A patch of exposed methionines, aromatic rings and acidic side chains poses a mixed chemical problem. A binder has to cover the greasy parts while leaving the neighbouring charges and backbone groups with partners, or with access to water. The FeS cluster biogenesis domain-containing protein from Amylolactobacillus presented such a site, much of it built from loops.

The target sequence: MYLQLDQKTEDRIVEHFQKGDRLILTFEDGVGPYSQHAMIHMMVQFTVGIISADMPLDLYDKQMDSPLGPIYYKSESEDYLEEKMSLKFKEATSSYVLSSDSGMIDESVNFINFKDKK

The starting binder, a 123-residue nanobody: QVQLVESGGGLVQAGGSLRLSCAASGFTKRIKFMGWYRQAPGKEREFVAAIAKGGGRTYYADSVKGRFTISRDNAKNTVYLQMNSLKPEDTAVYYCAVNTVLRRVDTDNYDYWGQGTQVTVSS

In silico complex, binder last:
């Protein structure tokens, strides 16, 4: 499983990414420490996130490859995902679009640096 | 070949209950979430409830919170709407809908719609 990143997405991740940090792609299902951020919204969506090396990752039991290294995800969310995907920043909406060769998967992916959460 | 088949509509007295079902079949793209909308005569179609395929997260319109419960049988690709404490204002045609793209649940932007089932609540 592979996630291609456009330059704008890579640049934003690199801006916040420290040595030892990990990338996650988390479905906002209300389960676990990184899937409750958008619970008050009427959105069914993924979040791409940055966590530090000491933050828990036990629920994120699978990984995909990307230009910036492994991206961890929950196996329960695999039904939404495909073998080859791209994440692109959309200037018009200031949001991210997750797509594959078969079409759009998520029209509004969120970005969260979880290291800034208290 | 895509089919959404609603059932369980009917006539019920105020304060009563009904359970709607929607069976989805013939999909070649992965279903991301399923929902219910309703339309009363002379009114716009309105969001009622939705459920995500993975994780089972549920969403409700304010007008039905606490009275209606959406649920899903993943093995059967079927969604249910348990409607309790029904009011005459709940009288409408109820539509099942499916999205194959993750997006807002409370918009008219669903990829597929059922034909609807009538719910009539008498006073």
């Amino acid at each position: 499983m592979y996630l291609q990143l456009d330059q704008k997405t890579e640049d934003r991740i690199v801006e916040h990414f420290q040595k030892g940090d990990r990338l996650i792609l988390t479905f906002e299902d209300g389960v676990g420490p990184y899937s409750q951020h958008a619970m008050i919204h009427m959105m069914v969506q993924f979040t791409v996130g940055i966590i530090s090396a000491d933050m828990p990752l036990d629920l994120y039991d699978k990984q995909m490859d990307s230009p910036l290294g492994p991206i961890y995800y929950k196996s329960e969310s695999e039904d939404y995902l495909e073998e080859k995907m791209s994440l692109k920043f959309k200037e018009a909406t200031s949001s991210y679009v997750l797509s594959s060769d078969s079409g759009m998967i998520d029209e509004s992916v969120n970005f969260i640096n979880f290291k800034d959460k208290k | 070949q895509v089919q959404l088949v609603e059932s369980g509509g009917g006539l019920v007295q105020a304060g009563g209950s009904l359970r709607l079902s929607c069976a989805a079949s013939g999909f070649t793209k992965r279903i991301k979430f399923m929902g219910w909308y309703r339309q009363a005569p002379g009114k716009e179609r309105e969001f009622v409830a939705a459920i995500a395929k993975g994780g089972g997260r549920t969403y409700y319109a304010d007008s039905v919170k606490g009275r209606f419960t959406i649920s899903r049988d993943n093995a059967k690709n079927t969604v249910y709407l348990q409607m309790n404490s029904l009011k005459p204002e709940d009288t409408a045609v109820y539509y099942c809908a499916v999205n194959t793209v993750l997006r807002r649940v409370d918009t008219d932007n669903y990829d597929y719609w059922g034909q609807g089932t009538q719910v009539t609540v008498s006073s």

Every structure and every change in binding described here was computed rather than measured. Residues are numbered sequentially along each chain, not by an antibody scheme. Each trial made mutations in the parent, meaning the best binder design up to that point.

## Trial 1: Position 54

Introduced into the starting design, leucine in place of Gly54 produced a predicted gain in binding. The glycine, in CDR2, had offered only a backbone hydrogen bond to the target's Tyr80. Leucine kept that bond and settled against target residues Phe27, Glu76, Ser77 and Tyr80, probably burying surface that glycine left open. The binder's Arg30 also gained a salt bridge to the target's Asp79. This design became the parent.

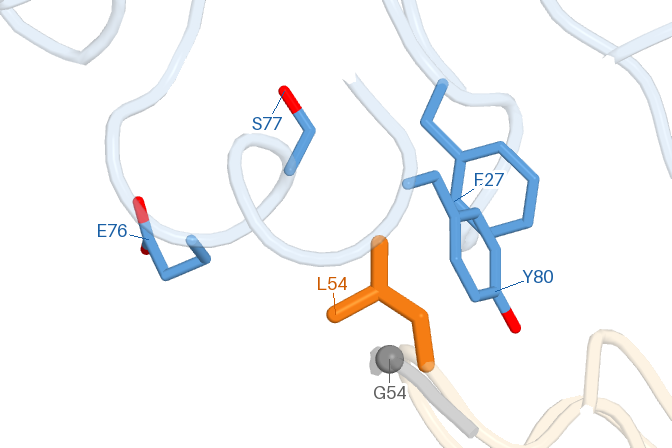
Leucine (orange) in place of Gly54 (gray), with target residues Phe27, Glu76, Ser77 and Tyr80 in blue. In every panel, a dashed line is a polar contact in that particular model; a bond that most other predictions lack is treated as absent in the text.

## Trial 2: Positions 54, 101 and 105

Arginine in place of Leu54, leucine in place of Val101 and asparagine in place of Val105 were flagged by the prediction as probably far looser than the parent. No reliable bound structure emerged. All three original side chains had rested on the target, the CDR3 valines on its Met104 and Met42, so making two of them polar plausibly spoiled the hydrophobic fit.

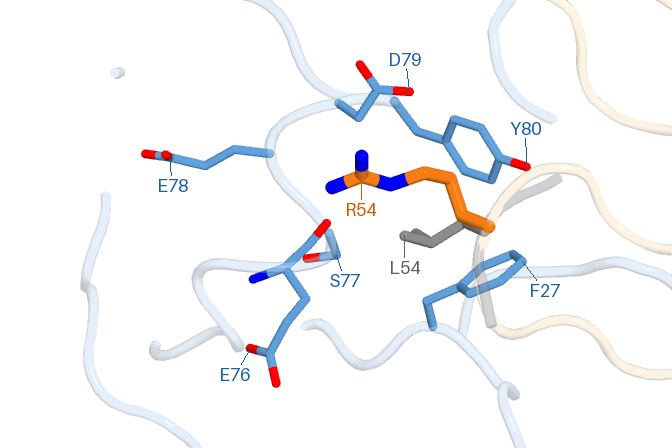
Arginine in place of Leu54, laid onto the parent's pose, near target residues Phe27 and Glu76 through Tyr80.

## Trial 3: Positions 52, 99 and 111

Bearing valine in place of Ala52, serine in place of Asn99 and asparagine in place of Asp111, the binder was predicted to bind more strongly. Alanine in CDR2 had only grazed the target, whereas valine nestled against its Phe27 and Val44. That snugger fit is a likely explanation, although the two CDR3 mutations, which made no lasting contact, may have helped indirectly. The binder's Arg30 lost its salt bridge. All three mutations were carried forward.

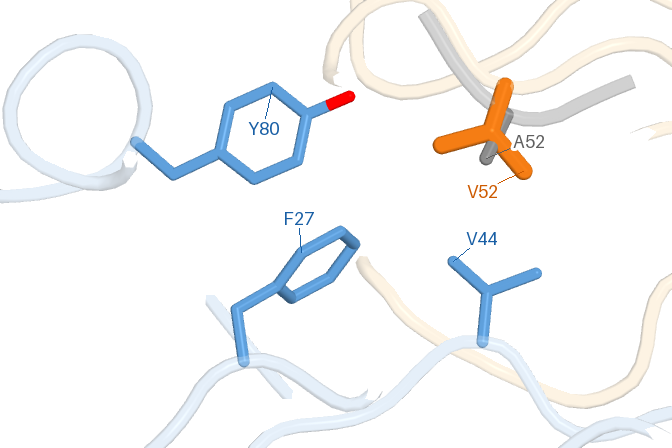
Valine in place of Ala52, with target residues Phe27, Val44 and Tyr80.

## Trial 4: Positions 29, 33 and 57

With serine in place of Lys29, tyrosine in place of Phe33 and isoleucine in place of Arg57, what we saw was looser predicted binding. Isoleucine in CDR2 still touched the target's Asp29 and Met39 but could not reproduce arginine's hydrogen bonds to the target backbone at Glu28 and Asp29. In CDR1, tyrosine gave up phenylalanine's contact with the target's Val44, while position 29 stayed uninvolved. Either loss could have mattered.

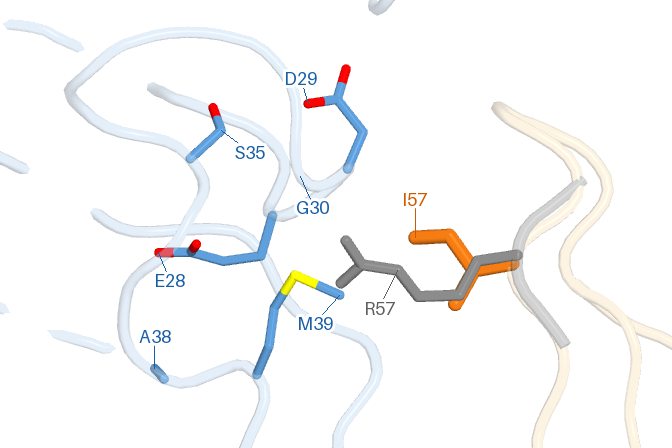
Isoleucine in place of Arg57, with target residues including Glu28, Asp29 and Met39.

## Trial 5: Positions 31, 103 and 104

Introduced into the parent, leucine in place of Ile31, proline in place of Arg103 and threonine in place of Arg104 produced a large predicted loss in binding. The variant could not be placed with confidence. In the parent's CDR3, Arg103 had formed a salt bridge with the target's Glu107 and paired backbone to backbone with its Val44. Proline lacks both the charge and an amide hydrogen, making it the leading suspect.

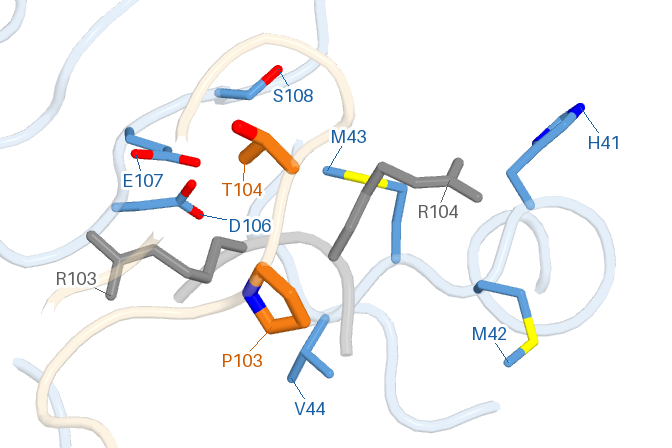
Proline in place of Arg103 and threonine in place of Arg104, laid onto the parent's pose, near target residues including His41, Val44 and Glu107.

## Trial 6: Positions 28, 29 and 100

Isoleucine in place of Thr28, arginine in place of Lys29 and isoleucine in place of Thr100 came out as probably indistinguishable from the parent in modelled binding. Neither CDR1 position held a steady contact before or after, and position 100 in CDR3 only brushed the target's Met104 and Ile105. The parent was kept.

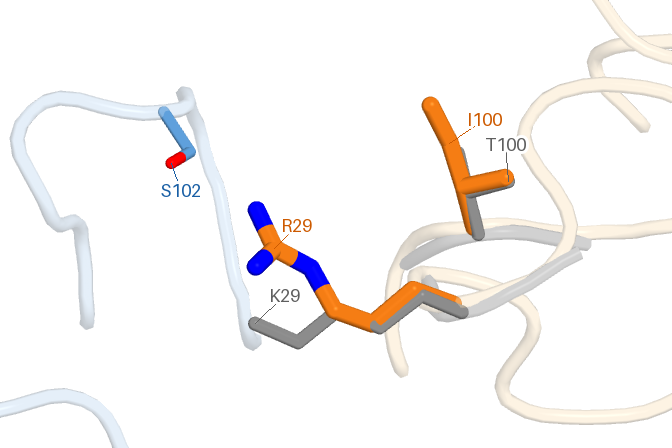
Isoleucine in place of Thr100 and arginine in place of Lys29, with the target's Ser102.

## Trial 7: Positions 31, 59 and 106

Bearing phenylalanine in place of Ile31, asparagine in place of Tyr59 and leucine in place of Asp106, the binder was expected to bind far less strongly. Tyr59 in CDR2 had lain against the target's Met42 and Val44 and bonded to its Met43 backbone, but the small, polar asparagine scarcely reached Met42. Position 106 shifted from Met42 to Val44, and the binder's framework Phe47 also left Met42. Uncovering that methionine may explain much of the drop.

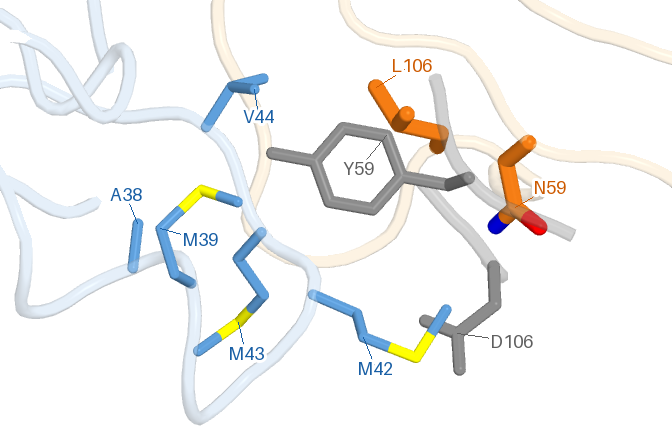
Asparagine in place of Tyr59 and leucine in place of Asp106, with target residues including Met42, Met43 and Val44.

## Trial 8: Positions 100, 102 and 111

With valine in place of Thr100, proline in place of Leu102 and aspartate in place of Asn111, what we saw was far looser computed binding. There was no trustworthy complex to inspect. Of the replaced residues, only Leu102 had been deeply engaged, reaching from CDR3 among the target's Phe27, Val44, Phe46 and Tyr80 while pairing with the target backbone at Ile105 and Glu107. Proline seemed likely to disturb both roles.

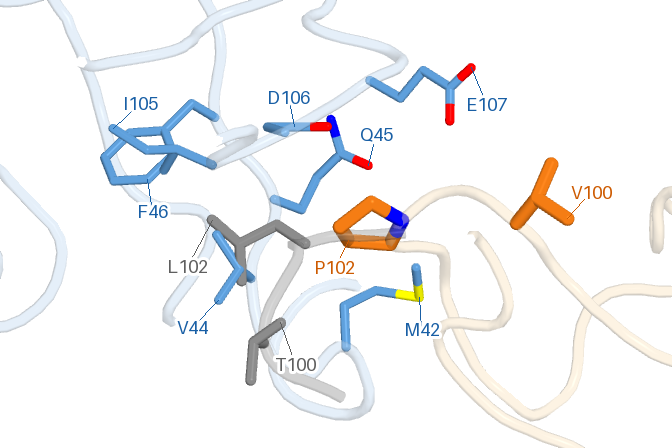
Proline in place of Leu102 and valine in place of Thr100, with target residues including Val44, Phe46 and Ile105.

## Trial 9: Positions 52, 59 and 101

Introduced together, methionine in place of Val52, valine in place of Tyr59 and methionine in place of Val101 produced a steep loss in predicted binding. No dependable pose was found. The longer methionines may have crowded places where valine had fitted, against the target's Phe27 and Val44 and its Met104 and Asp106, but the change at 59 could also have contributed.

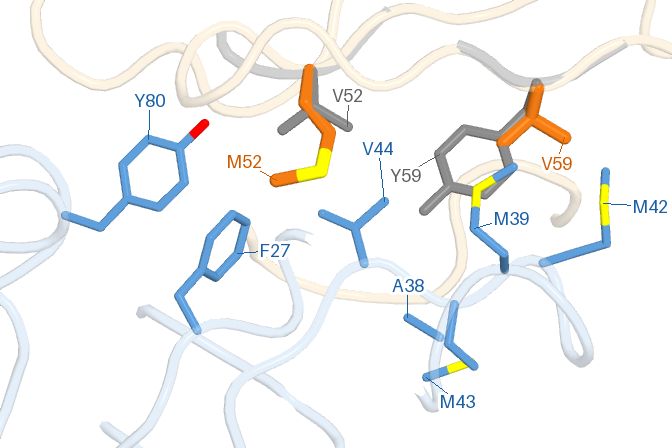
Valine in place of Tyr59 and methionine in place of Val52, laid onto the parent's pose, near target residues including Phe27, Met42 and Val44.

## Trial 10: Position 100

Valine in place of Thr100 was flagged as probably no different from the parent in predicted binding. Exchanging a hydroxyl for a methyl preserved the side chain's shape, and it still only skimmed the target's Met104 and Ile105. The mutation was not adopted here, and it looked an unlikely cause of the drop in trial 8.

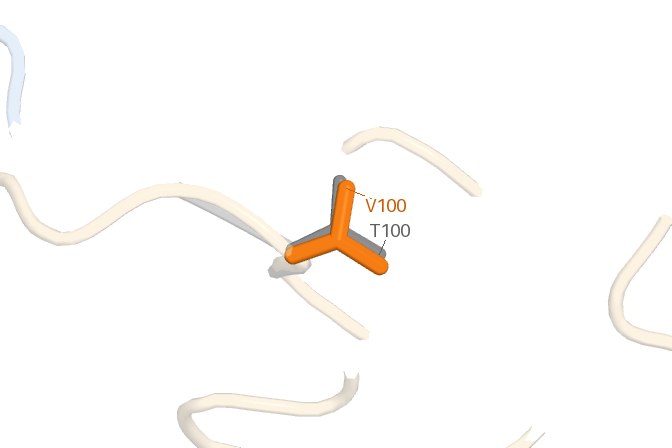
Valine in place of Thr100, with no target residue near enough to be drawn.

## Trial 11: Positions 30, 57 and 103

Bearing threonine in place of Arg30, methionine in place of Arg57 and valine in place of Arg103, the binder was modelled as binding less strongly. Position 30 let go of the target's Ser102. Methionine leaned on the target's Phe27 and Asp29 without arginine's hydrogen bonds, and valine still touched the target's Glu107 but lost the salt bridge and the backbone bond to Val44. Packing alone apparently could not replace these polar links.

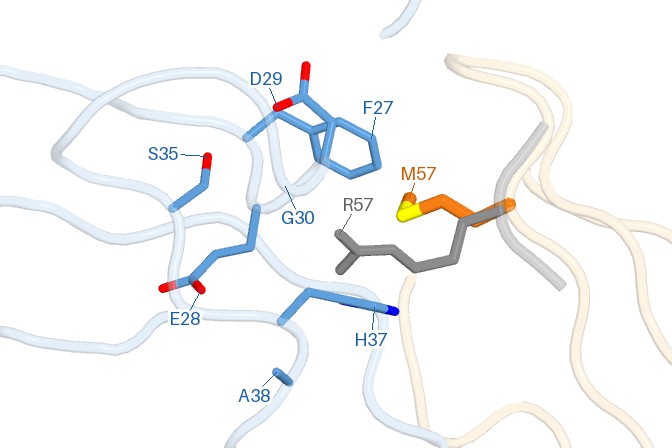
Methionine in place of Arg57, with target residues including Phe27, Glu28 and Asp29.

## Trial 12: Positions 29, 33 and 111

With arginine in place of Lys29, tyrosine in place of Phe33 and aspartate in place of Asn111, the prediction showed looser binding. The contacts did not explain this. Arg29 gained hydrogen bonds to the target backbone at Ser102 and Met104, Tyr33 stayed on the target's Val44, and position 111 remained out of contact.

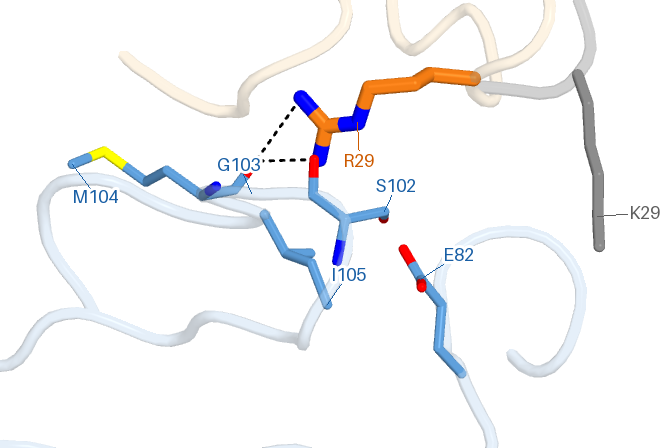
Arginine in place of Lys29, with the parent laid onto the new pose, near target residues including Ser102, Gly103 and Met104.

## Trial 13: Positions 58, 100 and 104

Introduced into the parent, leucine in place of Thr58, proline in place of Thr100 and aspartate in place of Arg104 produced a predicted loss in binding. Aspartate sat against the target's Met42 and Met43 but dropped arginine's hydrogen bond to the His41 backbone. The binder's neighbouring Arg103 also lost its backbone bond to the target's Val44. Positions 58 and 100 made little or no contact, though proline may have reshaped CDR3.

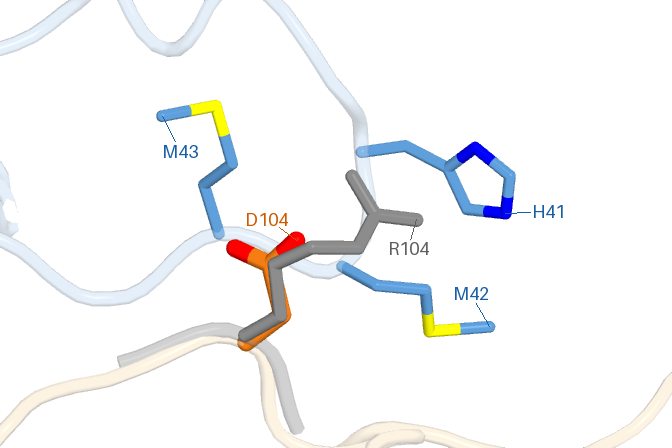
Aspartate in place of Arg104, with target residues His41, Met42 and Met43.

## Trial 14: Positions 52, 57 and 106

Leucine in place of Val52, tyrosine in place of Arg57 and phenylalanine in place of Asp106 were computed to be probably much looser than the parent. Positions 52 and 106 kept their partners, while tyrosine held the target's Asp29 but lost Glu28 and Met39. The binder's Phe33 and Phe47 also came away from the target, suggesting that the added bulk propped the surfaces apart.

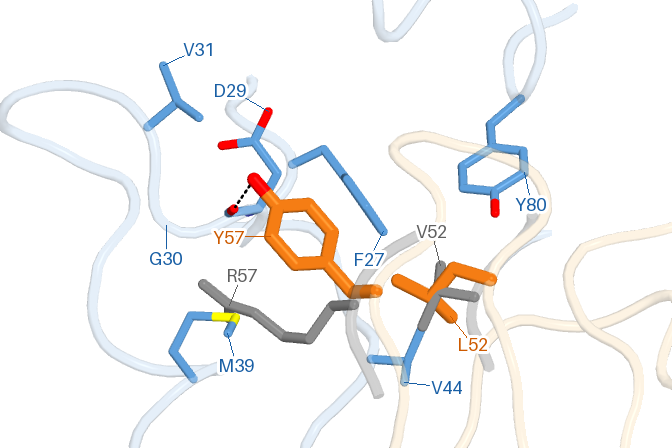
Tyrosine in place of Arg57 and leucine in place of Val52, with target residues including Phe27, Asp29 and Val44.

## Trial 15: Positions 52, 102 and 107

Bearing proline in place of Val52, proline in place of Leu102 and glutamine in place of Thr107, the binder was predicted to bind far less strongly. Its placement on the target was uncertain. Thr107 had made no lasting contact, but both prolines replaced residues that met the target's Phe27 and Val44, so they probably disrupted the same hydrophobic patch.

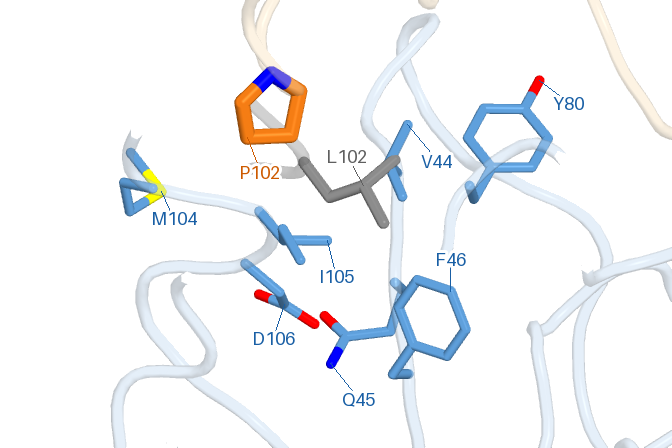
Proline in place of Leu102, with target residues including Val44, Phe46 and Tyr80.

## Trial 16: Positions 59, 100 and 108

With isoleucine in place of Tyr59, valine in place of Thr100 and glycine in place of Asp108, what we saw was tighter predicted binding. Isoleucine kept only tyrosine's contact with the target's Met42. The binder's Arg57 now bonded to the target backbone at His41 and Met43, taking over from Arg104 and Tyr59. A smaller neighbour may have given it room, although Gly108, itself out of contact, could have helped by removing a negative charge or relaxing CDR3. All three mutations entered the parent.

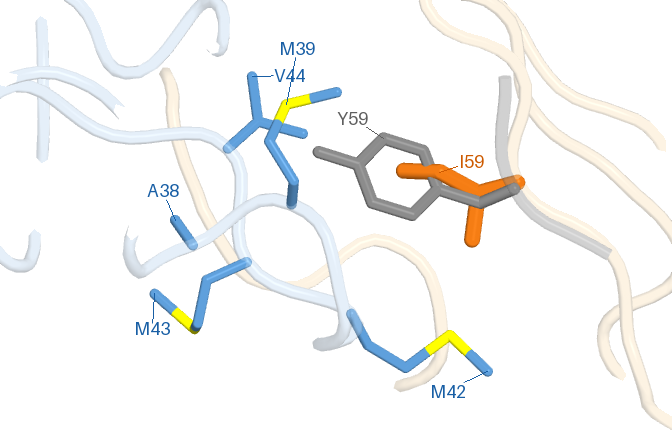
Isoleucine in place of Tyr59, with target residues including Met42, Met43 and Val44.

## Trial 17: Position 102

Introduced alone, proline in place of Leu102 produced a large predicted loss in binding. Proline touched the target's Val44, Ile105 and Asp106 but no longer reached the rings of Phe27, Phe46 and Tyr80, and the backbone bonds to Ile105 and Glu107 vanished. The binder's adjacent Val101 lost its contacts too. This mutation could therefore plausibly account for trials 8 and 15, though lost packing and lost backbone pairing could not be separated.

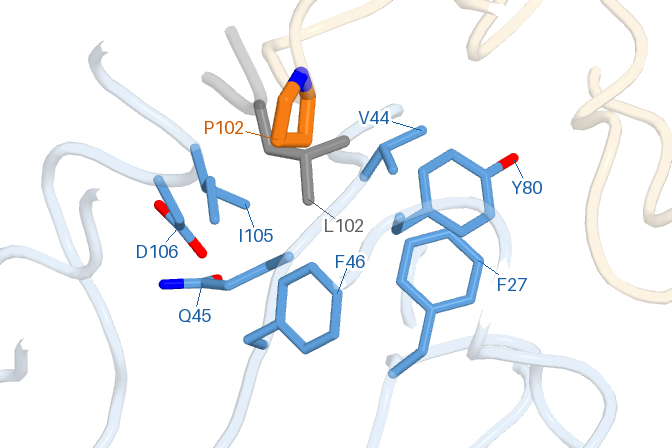
Proline in place of Leu102, with target residues including Phe27, Phe46, Tyr80 and Glu107.

## What this target wants

The best design came from trial 16 and was predicted to bind far better than the start. It carried Val52, Leu54, Ile59, Ser99, Val100, Gly108 and Asn111.

Its sequence: QVQLVESGGGLVQAGGSLRLSCAASGFTKRIKFMGWYRQAPGKEREFVAAIVKLGGRTIYADSVKGRFTISRDNAKNTVYLQMNSLKPEDTAVYYCAVSVVLRRVDTGNYNYWGQGTQVTVSS

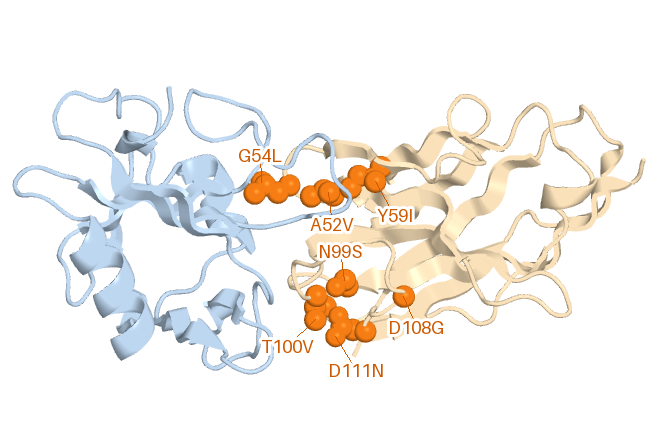
The whole final complex, with the target pale blue, the binder pale orange and the side chains changed from the start as orange spheres.

The predictions favored well-fitted aliphatic side chains over the target's Phe27, Val44, Phe46 and Tyr80. The binder's Leu102 and Leu54 had the clearest support, each from a single mutation. Valine appeared to suit position 52, where leucine, methionine and proline occurred only in much poorer combinations. The target's Met42 was covered by the binder's Phe47, Ile59, Val105 and Asp106, and position 59 did not need an aromatic ring.

Around that core, the predictions favored Arg57 for bonding to the target's loop backbone, Arg103 opposite the target's Glu107, and a CDR3 backbone free to pair at positions 102, 103 and 105. Position 100 accepted threonine, valine or isoleucine. The plainest thing to avoid was proline at 102. On the weaker evidence of combined mutations, the predictions also went against other prolines near the interface, tyrosine at 33, replacing the interface arginines, and putting polar side chains where hydrophobic ones had covered the target's Met42.